Changing a minibinder against a GAF domain-containing protein

The target was a GAF domain-containing protein.

Target sequence: MRQFSSTEEKMEYLSNALHDSLEHYYWVGFYFPHEKEMLIGPSAGPPACAAIGYEGVCGAAFKSGKSVIVANVDEFPGHIACDPNSKSEIVVPLKNSNGNVIALLDVDSDRLGAFSESDAVFLEKLVNEISV

Starting binder sequence: SKKKKRKKLFKELKEMLDEELDEEERKIVKDVLNDFRKVQGLPPSEDKDPVKDAKKMIDKYEDSDYNPPGAAILTIYLLLELERAKKKKKKQ

Backbone model:
Amino acid sequence: MRQFSSTEEKMEYLSNALHDSLEHYYWVGFYFPHEKEMLIGPSAGPPACAAIGYEGVCGAAFKSGKSVIVANVDEFPGHIACDPNSKSEIVVPLKNSNGNVIALLDVDSDRLGAFSESDAVFLEKLVNEISV
Amino acid sequence: SKKKKRKKLFKELKEMLDEELDEEERKIVKDVLNDFRKVQGLPPSEDKDPVKDAKKMIDKYEDSDYNPPGAAILTIYLLLELERAKKKKKKQ
């Protein structure tokens, strides 16, 4: 069975498990906020940007502290496409015990409107489980 | 294929559920399944055996061409939660 010695090992497991088990989870990964940009962490799927700014969907989730669902990324102001096949996106913040966002679970689909509030509810449970 | 990998994930949960679960572990399974039902607009399960309920969920989605995110995500969550509960007891 699984033995994890760190939160990053849990993130790597989660990224692979979600990506591998769900047809519309085209890319799954974590971004870590830094002062000027966010840096890619554990992930599964096609290659993605090593660094992203705060103007896109991950930035919106970071600033609000809430999950963000985008049915069509082309309609999201400030979106910068790392992968032209990405059509829709959900971002779920991972918070520490002080309520601060310390990572963002970012899930992209190659299908429009792939994510709903039920995805947010279940993914929020998963990120809360790995935060401890 | 992803369907094949998803079936492997479900098999892993089945194997864990076939082990003897203590009352804390059974409560974890029960609570997670009821959360899954709540999101789907369903009442809490009337079955007193949460292991049986978990296996019913797996059987429903194991061979499906469509697998809603809830079932796969729930399986991942249960594997993580049950592993945490077993690890906690080894430290006690």
């Amino acid at each position: 069975m699984r033995q994890f010695s760190s939160t990053e090992e849990k993130m790597e497991y989660l990224s692979n498990a979600l990506h591998d088990s769900l047809e519309h989870y085209y890319w799954v990964g974590f971004y870590f906020p830094h002062e000027k940009e966010m840096l890619i962490g554990p992930s599964a799927g096609p290659p993605a940007c090593a660094a992203i700014g705060y103007e896109g969907v991950c930035g919106a989730a970071f600033k609000s502290g809430k999950s963000v669902i985008v049915a069509n990324v082309d309609e999201f102001p400030g979106h910068i496409a790392c992968d032209p096949n990405s059509k829709s996106e959900i971002v779920v913040p991972l918070k520490n015990s002080n309520g601060n966002v310390i990572a963002l679970l970012d899930v992209d689909s190659d299908r429009l409107g792939a994510f709903s509030e039920s995805d947010a509810v279940f993914l929020e449970k998963l990120v809360n489980e790995i935060s401890v | 294929s992803k369907k094949k990998k998803r079936k492997k994930l479900f098999k892993e949960l089945k194997e864990m559920l076939d082990e003897e679960l203590d009352e804390e572990e059974r409560k974890i399974v029960k609570d997670v399944l009821n959360d899954f039902r709540k999101v789907q607009g369903l009442p809490p399960s009337e079955d007193k055996d949460p292991v049986k309920d978990a296996k019913k969920m797996i059987d429903k989605y194991e061979d499906s061409d469509y697998n809603p995110p809830g079932a796969a995500i729930l399986t991942i969550y249960l594997l993580l939660e049950l592993e945490r509960a077993k690890k906690k007891k080894k430290k006690q």

All structures and changes in binding described here came from a model's predictions, and none was measured.

1. V39F changed a valine in the binder's second helix that rested against the target's Ser118, Val121 and Phe122. The model suggested that affinity stayed about where it was, so the starting design remained the current lead. The phenylalanine met the same residues, while the binder's Phe36 lost contact with target Phe122. The patch apparently accepted a larger side chain without rewarding it.

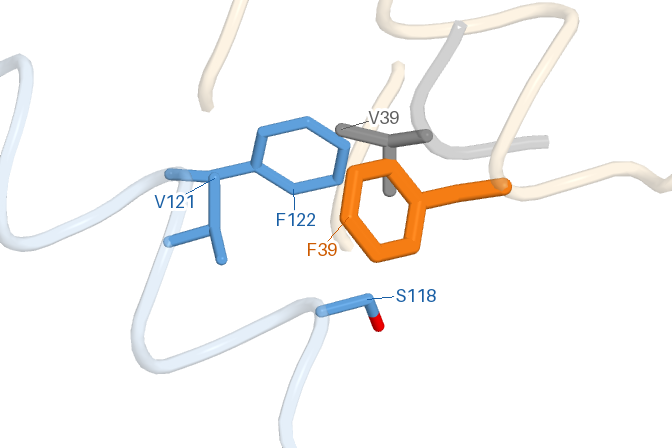
V39F beside target Ser118, Val121 and Phe122, with the old side chain gray, the new one orange and target residues blue. Dashes in these pictures mark polar contacts in a single prediction; some don't hold up in repeat predictions, and the text doesn't count them.

2. E81R replaced a glutamate in the binder's fourth helix that lay against the target's Glu129, putting like charges together. Predicted affinity improved, and this variant became the current lead. Arg81 formed a salt bridge with Glu129, although binder Ile73 lost contact with target Leu123. Turning repulsion into attraction probably explained the gain.

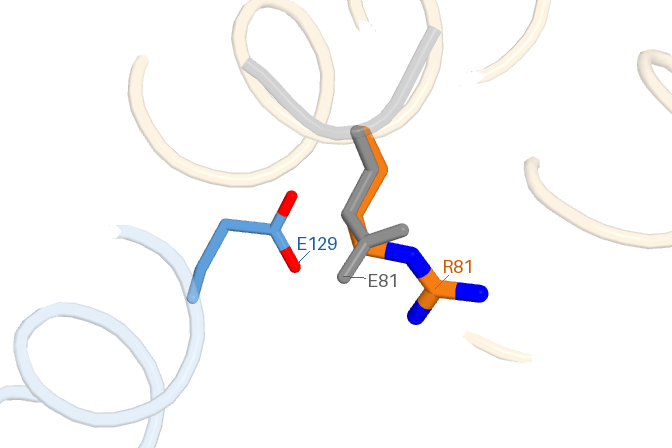
E81R beside target Glu129.

3. P69A changed a proline at the start of the fourth helix that touched the target's His24. The predicted verdict was an equivalent binder, and the change was dropped. Ala69 touched target Leu22 instead, which also gained contact with binder Lys2 and lost it with Ile73. These small exchanges may have cancelled out.

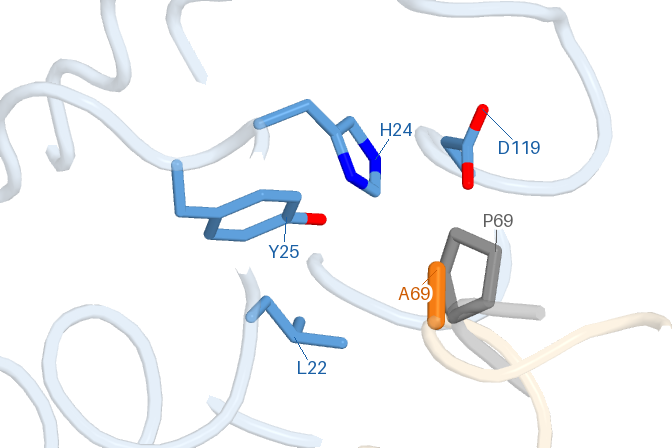
P69A with target Leu22, His24, Tyr25 and Asp119.

4. K90V changed a lysine near the binder's C-terminus that had no lasting contact with the target. The computed outcome was no real change in binding, and the current lead stood. The valine made no lasting contact either, so this position probably contributed little.

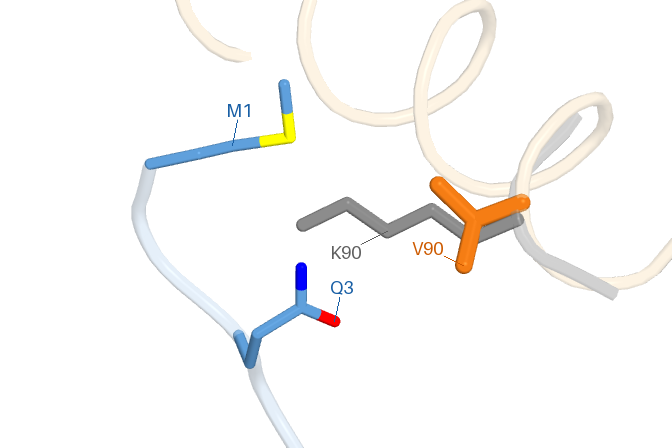
K90V with target Met1 and Gln3.

5. I73L+Y77F+L80R altered one face of the fourth helix. Ile73 had touched the target's Leu22, Phe122 and Leu126, Tyr77 its Lys125, Leu126 and Glu129, and Leu80 its Tyr13 and Glu129. The model put affinity far below that of the current lead, and the variant was discarded. Phe77 kept the tyrosine's partners, but Leu73 lost Leu126, Arg80 lost Glu129, and binder Arg6 no longer rested on target Ser21. A poorer fit at 73 or a charge in the largely nonpolar site at 80 could have been responsible; neither was tested alone.

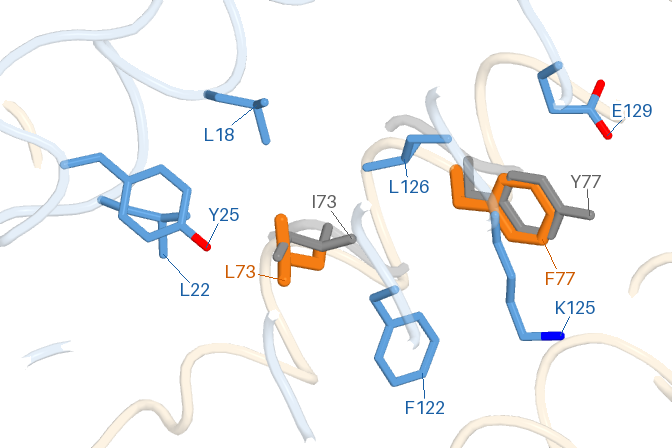
I73L and Y77F with target Leu18, Leu22, Tyr25, Phe122, Lys125, Leu126 and Glu129.

6. R6Y replaced an arginine in the first helix that lay against the target's Ser21, hydrogen-bonded to its backbone and formed a salt bridge with target Glu23. Predicted affinity fell, so Arg6 stayed. The tyrosine still touched Ser21 but made neither polar interaction, a loss that apparently outweighed a new contact between binder Leu80 and target Phe4.

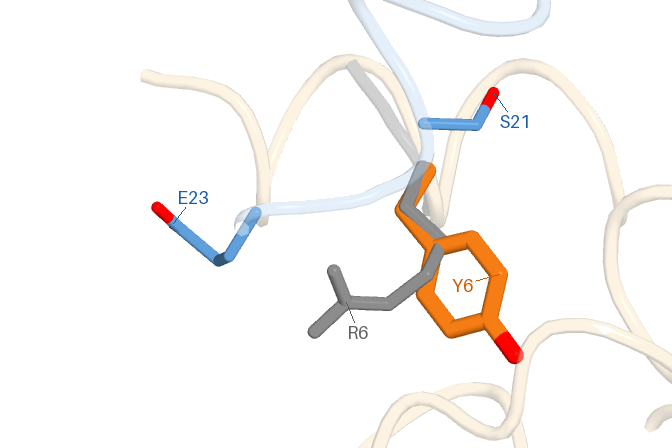
R6Y beside target Ser21 and Glu23.

7. R84Y changed an arginine in the fourth helix that formed a salt bridge with the target's Glu129 and touched its Val132. The modelled verdict was an impaired binder, and the current lead was kept. Tyr84 found no stable partner. As with position 81, the result suggested that positive charge near Glu129 was useful.

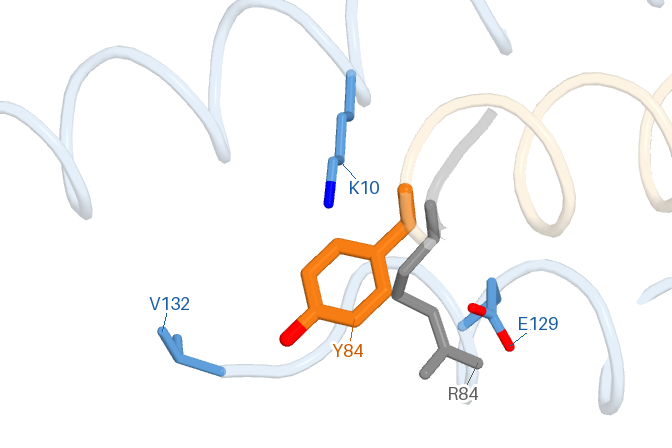
R84Y with target Lys10, Glu129 and Val132.

8. Y66F removed the hydroxyl from a binder loop tyrosine with no persistent target contact. Predicted binding was essentially unchanged, and the change was not kept. Phe66 also stayed out of the interface, where the hydroxyl seemed to have had no role.

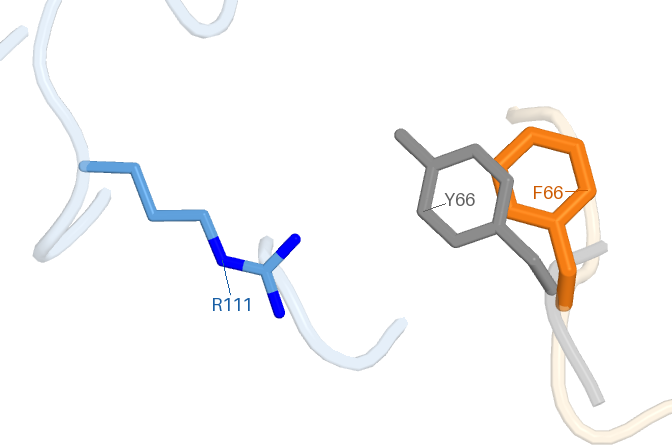
Y66F with target Arg111.

9. K2I+G70Y+K90F changed three binder positions. Lys2, in the first helix, had hydrogen-bonded to the backbone of the target's His19, Leu22 and Tyr25 and touched its Asp20 and Glu23. Gly70, in the fourth, had only grazed target Phe122, and Lys90 had no regular partner. The model suggested lower affinity, and the variant was set aside. The binder sat differently, with Ile2 against Asp20 and Glu23, Tyr70 touching Leu22 and hydrogen-bonding to the backbone of target Ser21, and Phe90 unengaged. Isoleucine cannot replace lysine's side-chain hydrogen bonds, a plausible cost, but the bulk at 70 may also have mattered.

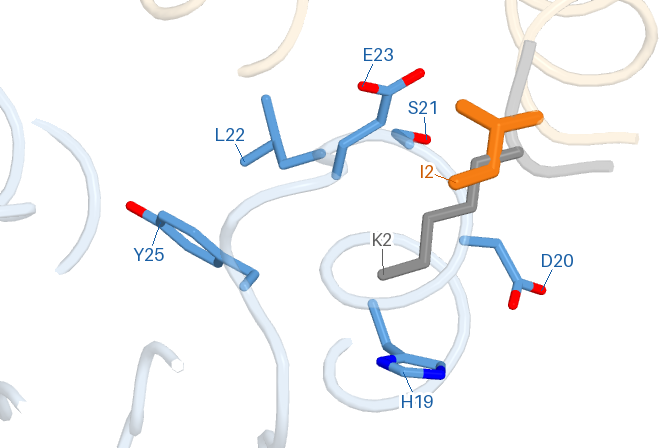
K2I with target His19, Asp20, Ser21, Leu22, Glu23 and Tyr25.

10. E12T+A72Y+L80A changed a first-helix glutamate that brushed the target's Arg2, a fourth-helix alanine against its Leu22, and the leucine against its Tyr13 and Glu129. Predicted affinity dropped sharply, leaving the current lead in place. Thr12 had no firm contact, Tyr72 still met Leu22, and Ala80 hardly reached Glu129. Binder Leu74 gained target Phe122, while binder Lys2 lost its hydrogen bond to target Tyr25. A gap at 80 or crowding at 72 might explain the loss.

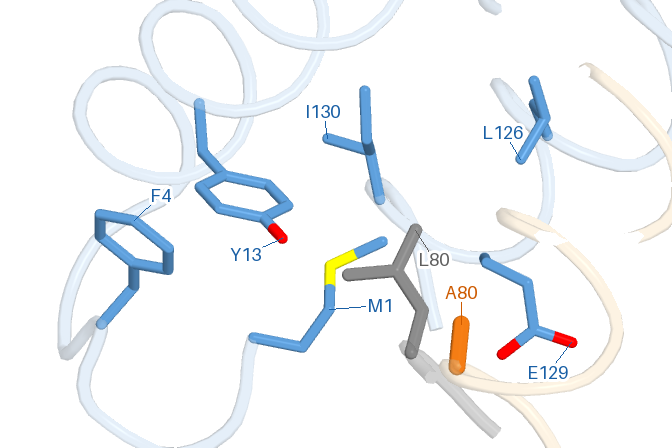
L80A with target Met1, Phe4, Tyr13, Leu126, Glu129 and Ile130.

11. K86M replaced a lysine late in the fourth helix that had no consistent target contact. The model judged this an equivalent binder, and it was not carried forward. Met86 reached the target's Met1, but touching a probably mobile chain end seemed to add little.

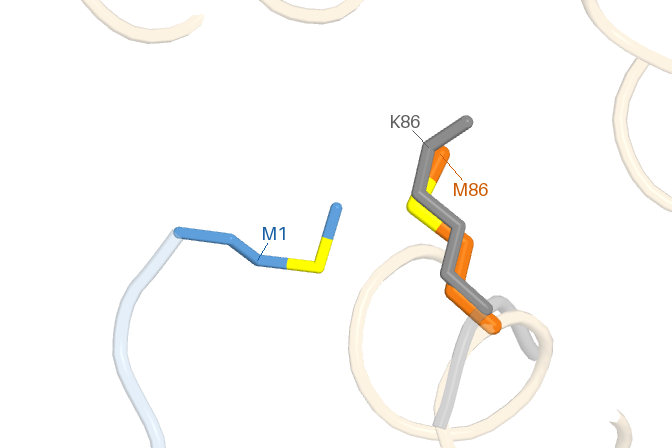
K86M beside target Met1.

12. N67D placed a negative charge at a binder loop asparagine that had no lasting target contact. The outcome was no real change in computed binding, and the current lead stood. Asp67 touched the target's Leu22 and Glu23 and hydrogen-bonded to the Glu23 backbone. Repulsion between the acidic side chains may have offset these gains.

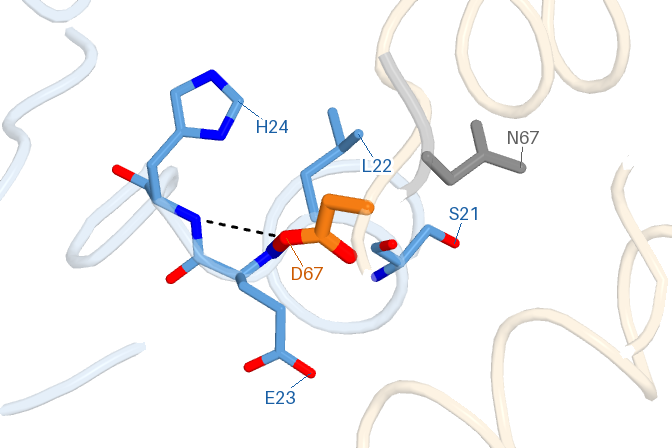
N67D with target Ser21, Leu22, Glu23 and His24.

13. L9N+D35K+L79M changed the binder's first, second and fourth helices. Leu9 had skimmed the target's Tyr13 and Ser21, Asp35 had formed a salt bridge with its Lys125, and Leu79 had grazed Tyr13. The model suggested much lower affinity, and the variant was dropped. Lys35 now lay against the like-charged Lys125, Asn9 and Met79 made only marginal contacts, and binder Ile76 lost target Leu18. Charge repulsion was a likely contributor, though a polar residue at 9 could also have unsettled the binder's fold.

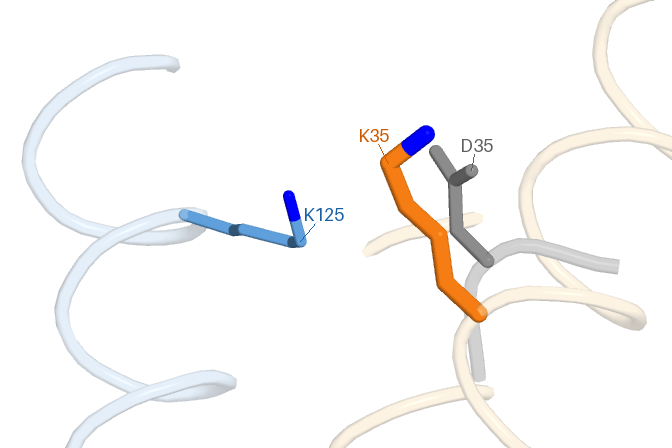
D35K beside target Lys125.

14. Y77W+L79A+K90W replaced the tyrosine against the target's Lys125, Leu126 and Glu129, the leucine grazing its Tyr13, and the unengaged Lys90. Predicted affinity fell far below that of the current lead, which was retained. The binder docked differently, with Trp77 against Tyr13, Ala79 against Glu129 and Trp90 still free. Tryptophan may have been too large for the original site, although the changes could not be separated.

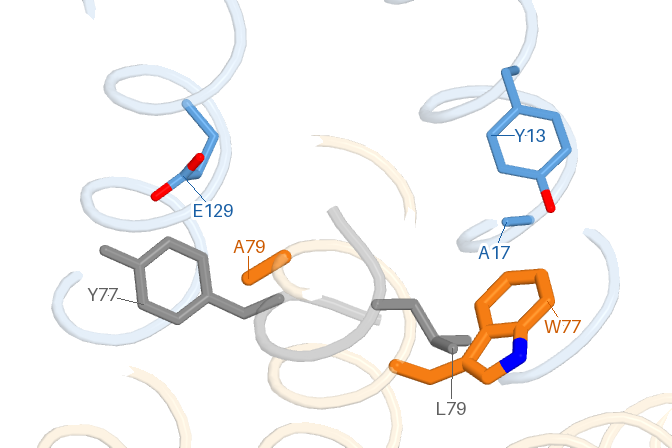
Y77W and L79A with target Tyr13, Ala17 and Glu129, the old binder laid onto the new pose.

15. Y77K changed only the binder tyrosine that lay across the target's Lys125, Leu126 and Glu129. The predicted verdict was a severely impaired binder, and the change was discarded. The pose shifted, leaving Lys77 in faint contact with target Tyr13. Although Glu129 offered an opposite charge, lysine probably suited neither the nonpolar Leu126 nor the positive Lys125.

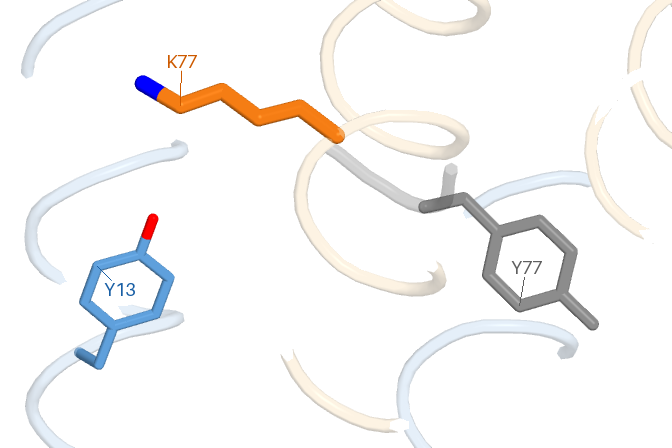
Y77K with target Tyr13, the old binder laid onto the new pose.

16. M16E+A72V+Y77V changed a first-helix methionine with no regular target contact, the alanine against target Leu22, and again the tyrosine against Lys125, Leu126 and Glu129. The outcome was a predicted gain in binding, and this variant became the current lead. Glu16 hydrogen-bonded to the backbone of target Met1, Val72 touched Ser21 as well as Leu22, and Val77 kept Leu126 and Glu129. Binder Glu12 gained a hydrogen bond to target Tyr13. Binder Ile73 traded target Leu22 for Leu123, Leu80 traded Tyr13 for Phe4, and Val39 lost Ser118. Compact nonpolar side chains may have seated the fourth helix better, but no single change could be credited.

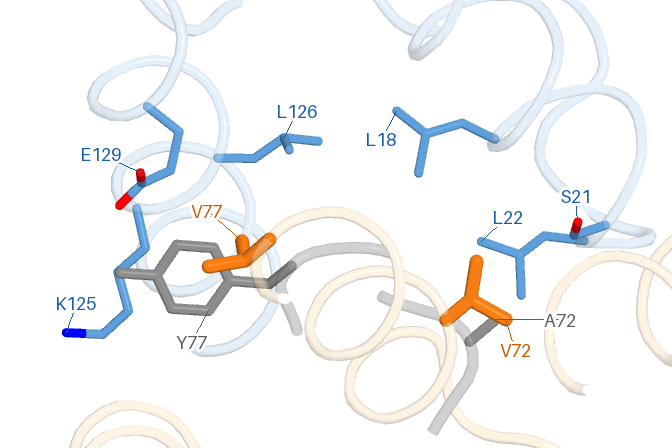
Y77V and A72V with target Leu18, Ser21, Leu22, Lys125, Leu126 and Glu129.

The best design overall carried M16E+A72V+Y77V+E81R. It was predicted to bind far better than the starting design, with a confidently modelled interface.

Final binder sequence: SKKKKRKKLFKELKEELDEELDEEERKIVKDVLNDFRKVQGLPPSEDKDPVKDAKKMIDKYEDSDYNPPGAVILTIVLLLRLERAKKKKKKQ

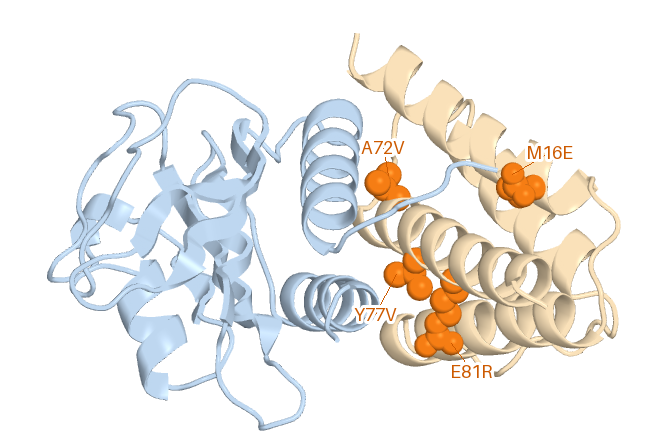
The final complex, with the target pale blue, the binder pale orange and side chains that differ from the start as orange spheres.

The predictions favored a nonpolar face on the binder's fourth helix. Val72, Ile73, Ile76, Val77 and Leu80 covered the target's Phe4, Ala17, Leu18, Leu22, Phe122, Leu123 and Leu126, while binder Phe36 and Val39 added cover around Phe122. Position 77 did not need a ring, but lysine there was strongly disfavored. So were variants with Trp77, Tyr72, Arg80 or Ala80, though each of these came with other changes.

Around that face, the predictions favored complementary polar side chains. The clearest evidence was for arginines at binder positions 81 and 84, both paired with target Glu129. Arg6 and, less certainly, Lys2 appeared valuable as hydrogen-bond donors to the target backbone between His19 and Tyr25. The model's results argued against an acid facing Glu129, and probably against a lysine facing target Lys125. Single changes at binder positions 39, 66, 67, 69, 86 and 90 brought no predicted benefit, even when they added contacts.